Binder side chains and a Myxococcota response regulator receiver protein

The target is a response regulator receiver protein from Myxococcota: MTDACDRLVMIVEDDRDVRELLAELVADEGFCTLAAANGREALDLLEQAKVDGLPCVILLDILMPIVDGWQFRAMQENDATLAGIPVVVLSAHADGPTAAQRMRAAGFVRKPVDLDTLLDVIRDHC

The starting design is a 93-residue minibinder: SPLKPYPAIARPKPGGVLEIAFKVPGRIVRVNARVRREGGRVVARVLPPEELRRRFPPELAERILETAREYAEEFARRVFEAGSLEAYRELLR

Predicted starting complex, target first:
């Protein structure tokens, strides 16, 4: 039996401690996780995921002032297979909703992260 | 600053309690903090602090306790600033 997971959540976060914390907390709720430290790594992992199973949602936590997240989103949107995966932005900045709109994100979660809010958003897309 | 709140995530629980999850070297630590208002300020207290003092070296334990308190207060303040006492009361369910 292949342990295929139909509830795969990708986490893109440049801080190793935050990335590991998010992955563990999301996994504790019964999701599978795929973690990337930056946009390039995320795209590489997503290329492999085309064969192994795409994530149902991408949590993107490398916004402001990091340009890398914007570049990632642009490259994702230019890939017909990846473009439909919803992206949820995690942001500490007061302009988070505006940044999420400009990035054409499916949603936004303000930091400090309320785990129940985050999980509700994940469930909306998984 | 070494006290950045980004390594912590909060989960509201009944009774004005927040579960705060931290990344420390080698593992995830979960800590409960009770939040309330005192004199118009939001204050938090870790529950129970002695378990952490037994589990970790003294300096690390005190750093975790202080960080959890600060994070819980910041989280609750932001919920309160959202302009909804009802949202804050939902933390007390």
């Amino acid at each position: 039996m292949t342990d295929a997971c139909d509830r795969l959540v990708m986490i893109v976060e440049d801080d190793r401690d935050v990335r590991e914390l998010l992955a563990e907390l999301v996994a504790d709720e019964g999701f599978c996780t795929l973690a990337a430290a930056n946009g390039r790594e995320a795209l590489d992992l997503l290329e492999q995921a085309k064969v192994d199973g795409l994530p149902c949602v991408i949590l993107l936590d490398i916004l402001m002032p990091i340009v890398d997240g914007w570049q990632f989103r642009a490259m994702q949107e230019n890939d017909a297979t990846l473009a439909g995966i919803p992206v949820v932005v995690l942001s500490a900045h007061a302009d988070g909703p505006t940044a999420a709109q400009r990035m054409r994100a499916a949603g936004f979660v303000r930091k400090p992260v309320d785990l129940d809010t985050l999980l509700d958003v994940i469930r909306d897309h998984c | 600053s070494p006290l950045k709140p980004y390594p912590a995530i909060a989960r509201p629980k009944p009774g004005g309690v927040l579960e705060i999850a931290f990344k420390v070297p080698g593992r995830i630590v979960r800590v409960n903090a009770r939040v309330r208002r005192e004199g118009g300020r939001v204050v938090a207290r870790v529950l129970p602090p002695e378990e952490l003092r037994r589990r970790f070296p003294p300096e690390l334990a005190e750093r975790i306790l202080e960080t959890a308190r600060e994070y819980a207060e910041e989280f609750a303040r932001r919920v309160f600033e959202a302009g909804s006492l009802e949202a804050y009361r939902e933390l007390l369910r």

Every structure and outcome here is a computed view of the interface, and none is a laboratory measurement.

What does R11H, in the binder's first strand, do to the starting design? It is predicted to be harmful. Histidine is shorter than arginine and usually uncharged, but neither design can be placed reliably on the target, so contacts cannot explain the result. The start remains the incumbent, the best design so far, against which the next step is judged.

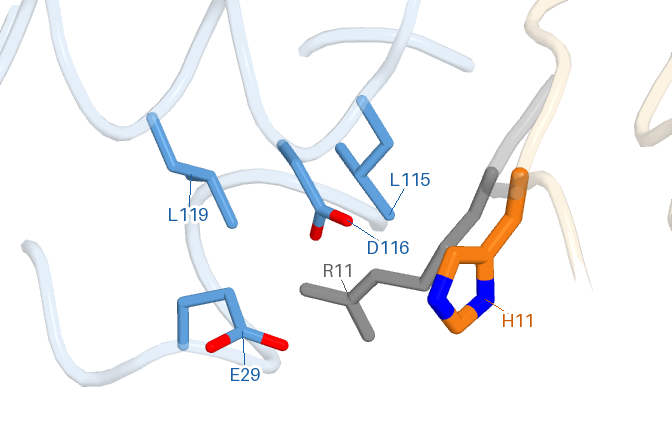
R11H, with the old side chain in gray, the new one in orange, and target residues E29, L115, D116 and L119 in blue. The close-ups each come from a single predicted structure, whose polar contacts are dashed; the text follows the consensus of the predictions, so the two can differ.

How does A10V fare, next door on the same strand? This change is predicted to be very helpful and gives a new incumbent. The previously uncertain complex takes on a definite arrangement, with the backbone of binder V10 hydrogen-bonded to the backbone of target V113 and L115. Valine branches close to the main chain and favors an extended strand, so it may hold this segment in the shape those bonds require.

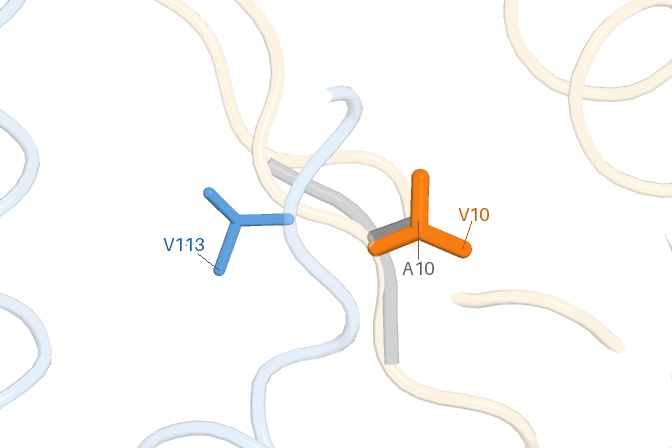
A10V, shown with target V113.

What comes of R78L in the binder's second helix? It is predicted to be helpful and is carried forward. The arginine rests against target P112 and hydrogen-bonds to the backbone of target K111, but it also brings a positive charge close to target R110. Leucine gives up the hydrogen bond and keeps the proline contact. Relief from charge repulsion plausibly outweighs the lost bond.

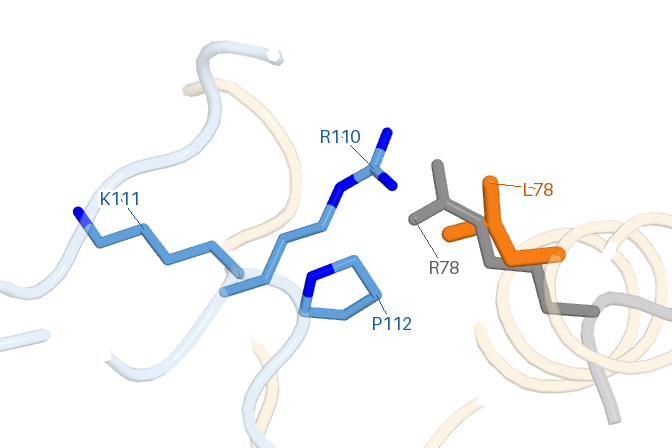
R78L, shown with target R110, K111 and P112.

What if I9V in the first strand is paired with A21I in the second? The prediction is that the pair is helpful, and both changes join the incumbent. Binder V9 keeps the isoleucine's contacts with target L25 and V113 but, in this model, not those with L21, L22 and L115. Binder position 21 still meets target L25, now with a larger hydrophobic side chain. Elsewhere, binder P7 replaces K23 against target D17, while binder Y71 and E74 take over from L78 and Y88 at target P112. This step alone cannot divide the credit.

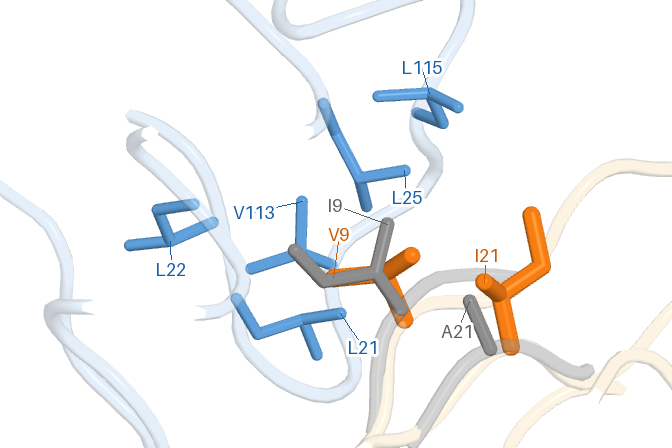
I9V and A21I, with target L21, L22, L25, V113 and L115.

How does the design respond to R30F in the third strand? The change is predicted to be harmful and is dropped. The arginine only grazes target L25 and D28, and phenylalanine finds no lasting contact. Losing a positive charge near an acidic residue may matter, but such faint contacts explain little.

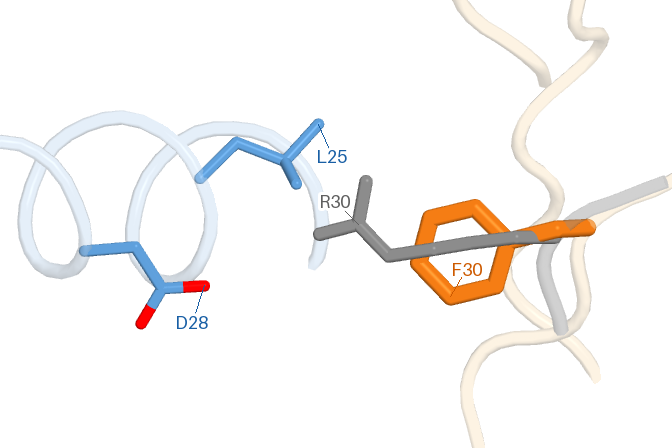
R30F, shown with target L25 and D28.

What about I28M in the third strand, together with L91M in the third helix? Together they are predicted to be helpful, and both are kept. Binder I28 lies against target L21 and E24, and the longer, more flexible methionine reaches L25 as well. Binder L91 brushes target F108, whereas M91 has no consistent partner. Binder K23 also gains contact with target L21, binder R93 forms a salt bridge with target D124, and binder R89 loses its hydrogen bond to target T117. Fuller coverage of the target's leucines is a possible reason, though neither change is tested alone.

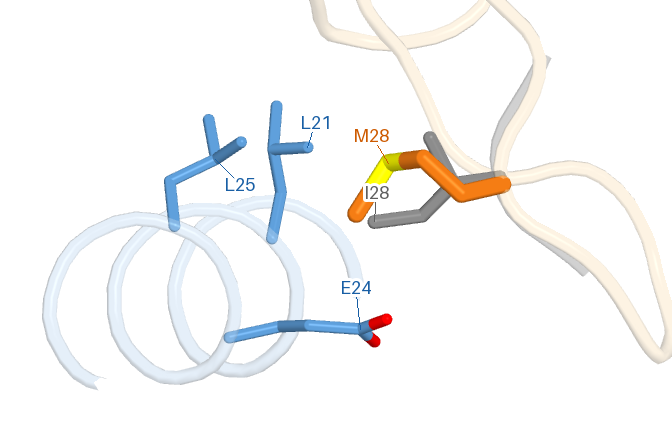
I28M, shown with target L21, E24 and L25.

What happens when the first strand takes both V10L and R11Y? This step is predicted to be very harmful, so the incumbent stands. Binder L10 retains the backbone hydrogen bonds to target V113 and L115 and adds contact with P112, while binder V9 picks up target L21. Binder Y11 still touches target D116, but lacks the arginine's salt bridge to it and its contact with target L115. The lost charge pair, leucine's weaker preference for strands, or both could be responsible.

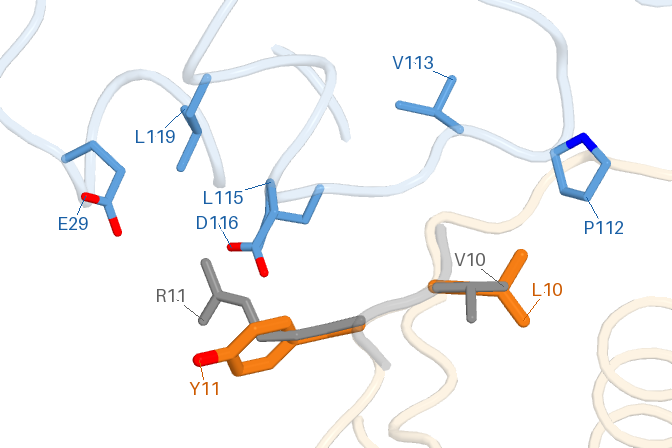
V10L and R11Y, with target E29, P112, V113, L115, D116 and L119.

How do L78Q in the second helix and L85K in the third fare together? They are predicted to be very harmful, and neither is kept. Binder L78, which in the incumbent lies against target R110, becomes a glutamine with no stable contact. Binder L85 only skims target D114, while K85 forms a salt bridge with it and a hydrogen bond to target T117. The binder also shifts, its P7 leaving target D17 and V18 for P112. New polar bonds need not improve an interface that rearranges around them.

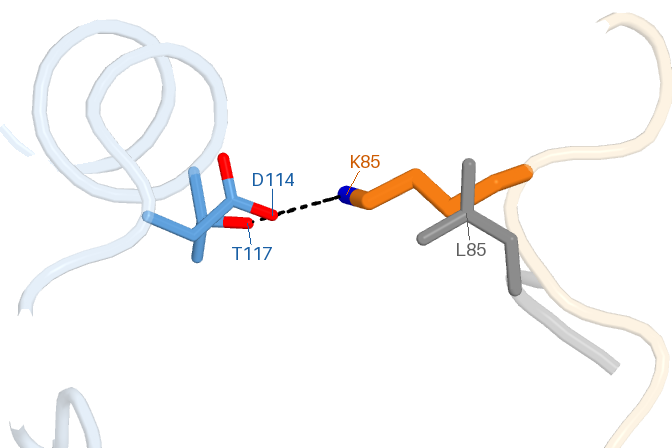
L85K, shown with target D114 and T117.

And L78M on its own? It is predicted to be harmful, so leucine stays. Methionine is also hydrophobic, yet it does not maintain the contact with target R110. Binder P7 again moves from target D17 and V18 to P112, binder V9 trades target V113 for L21, and binder A8 gains a backbone hydrogen bond to target V113. Leucine's compact, branched shape may fit this site better than a flexible chain.

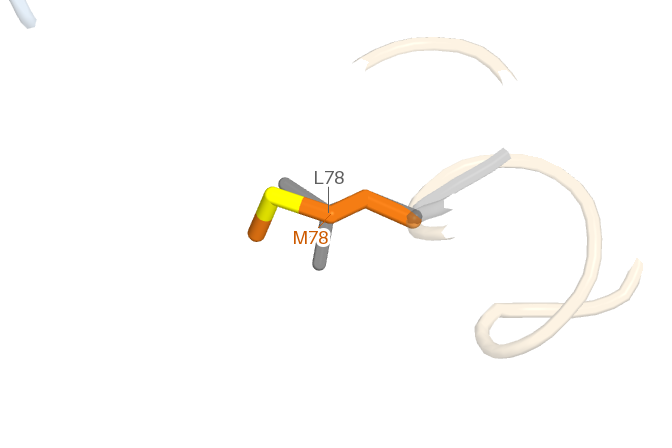
L78M, with the old binder laid onto the new pose and no target residue near enough to draw.

What does I21V do in the second strand? Although it removes a single carbon, it is predicted to be very harmful and is discarded. Binder I21 sits against target L25, whereas valine hardly reaches target L21 or L25. The position seems to need enough hydrophobic bulk to span the gap to the target helix, which also fits the earlier gain when isoleucine replaces alanine as part of a pair.

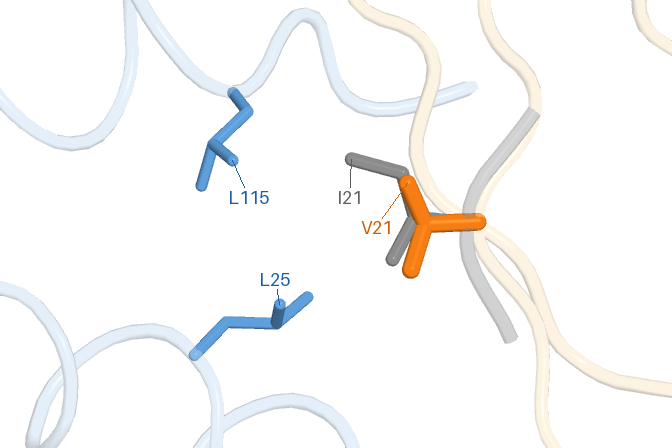
I21V, shown with target L25 and L115.

What follows from combining K23Y in the second strand with L78Q in the second helix? The combination is predicted to be very harmful, leaving the incumbent in place. Binder K23 forms salt bridges with target E20 and E24 and leans on L21. Tyrosine touches target D17 and L21 and hydrogen-bonds to E20, but cannot pair charges. Binder Q78 this time keeps the contact with target R110 and adds a hydrogen bond to the backbone of target K111. The lost salt bridges are a likely cost, but glutamine appears in both this pair and an earlier harmful one, so it may contribute.

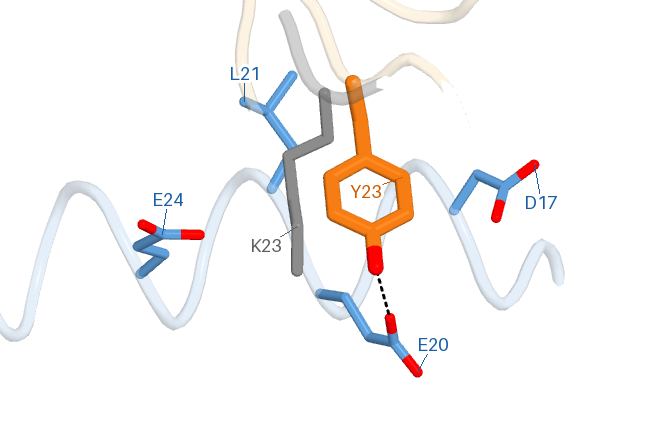
K23Y, shown with target D17, E20, L21 and E24.

How does F22A, also in the second strand, turn out? It is predicted to be harmless, ranking about level with the incumbent without replacing it. Binder F22 makes only glancing contact with target L21, and alanine makes none that persists. Binder L92 also loses touch with target R110. The ring apparently contributes little to the interface.

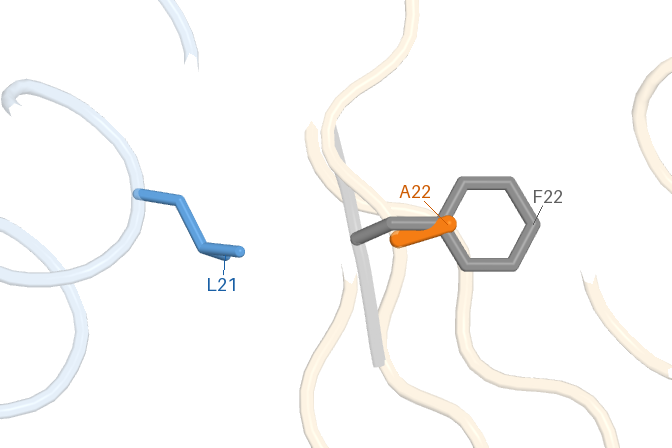
F22A, shown with target L21.

What is the effect of M28Y in the third strand? The prediction is that it is very harmful, and methionine is retained. Tyrosine keeps the contact with target L21 and hydrogen-bonds to E24, but no longer meets L25. The binder moves, its P7 losing target D17 and V18 and its V9 losing target V113. A rigid ring may be too bulky for a space that methionine can bend into.

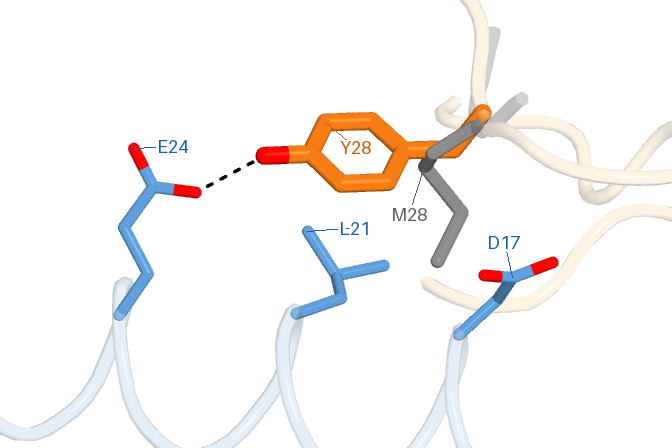
M28Y, with the old binder laid onto the new pose and target D17, L21 and E24 drawn.

Where does R11K leave the first strand? This change is predicted to be harmless, with no clear gain, so arginine stays. Lysine preserves the salt bridge with target D116 while giving up the arginine's packing against target L115 and D116. Since histidine and tyrosine both appear here in harmful steps, positive charge looks more important than the exact shape.

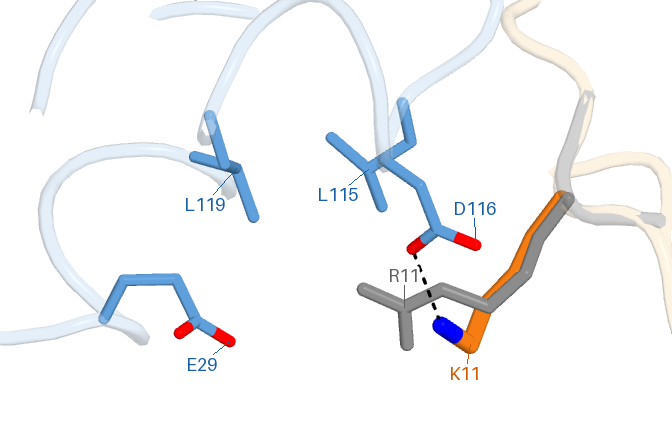
R11K, shown with target E29, L115, D116 and L119.

What about I64A in the second helix? It is predicted to be harmless, and the incumbent is unchanged. Neither side chain has a regular partner on the target, which probably explains the tolerance. The salt bridge from binder R93 to target D124 disappears without evident cost.

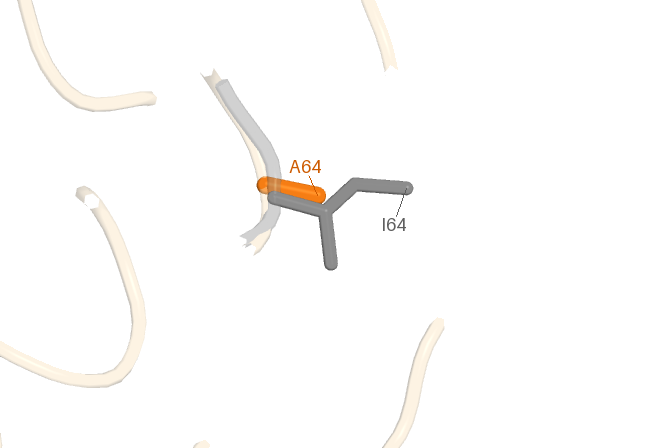
I64A, with no target residue near enough to draw.

How do M28N in the third strand and L92Q in the third helix perform together? The pair is predicted to be harmless, but is not adopted. Binder N28 exchanges methionine's packing against target L21, E24 and L25 for a hydrogen bond to E24. Binder Q92 keeps the leucine's contacts with target F108 and R110, adds T117, and hydrogen-bonds to the R110 backbone. Binder R93 gains a backbone hydrogen bond with target F108, and binder K23 settles against target E20. Gains at one site may offset losses at the other, or both changes may be neutral.

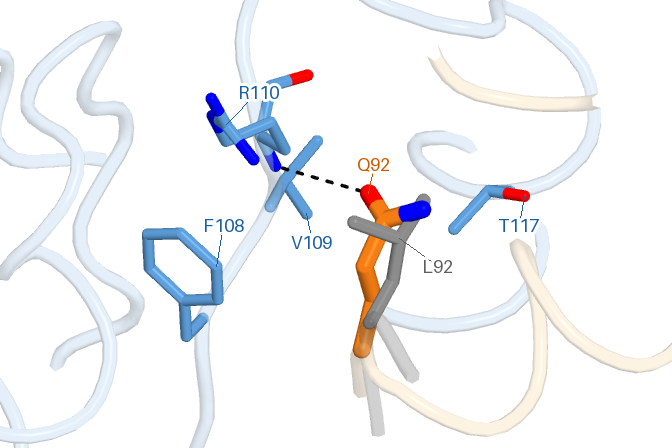
L92Q, shown with target F108, V109, R110 and T117.

Which design ranks best overall? It carries I9V, A10V, A21I, I28M, R78L and L91M, and is predicted to be far better than the start, with a confidently modelled interface.

Its sequence is: SPLKPYPAVVRPKPGGVLEIIFKVPGRMVRVNARVRREGGRVVARVLPPEELRRRFPPELAERILETAREYAEEFARLVFEAGSLEAYREMLR

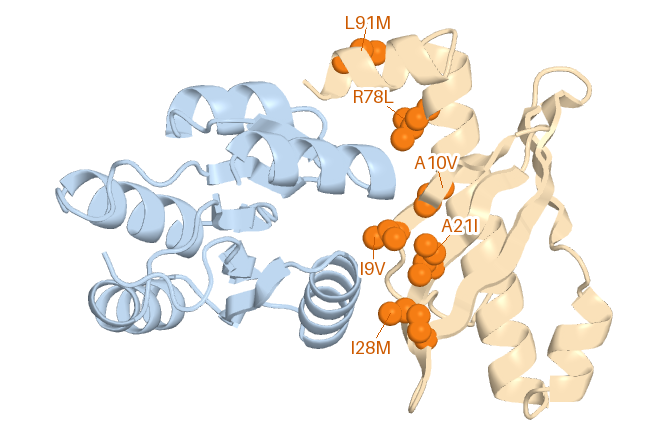
The whole final complex, with the target in pale blue, the binder in pale orange, and side chains that differ from the start as orange spheres.

What does this target want from a binder? The predictions favor a strand whose backbone pairs with target V113 and L115, with valine at binder position 10. Beside it, they favor hydrophobic cover for target L21 and L25, supplied by binder V9, I21 and M28. Size matters here: valine appears too short at 21 and tyrosine too bulky at 28, although asparagine at 28 is tolerated alongside L92Q.

Around this patch, the favored design meets acidic residues with positive charges. Arginine or lysine at binder position 11 pairs with target D116, and binder K23 with target E20 and E24. Binder R89 and R93 add salt bridges, and binder Y71, E74 and F75 line the target loop at P112 and D114, though none of these five is varied. Near target R110, leucine is the best side chain tried at binder position 78, while binder positions 22 and 64 accept alanine. The predictions argue against placing positive charge beside target R110, replacing the binder's basic residues at 11, 23 or 30 with aromatic ones, and accepting a new polar bond at the price of shifting the binder on its target.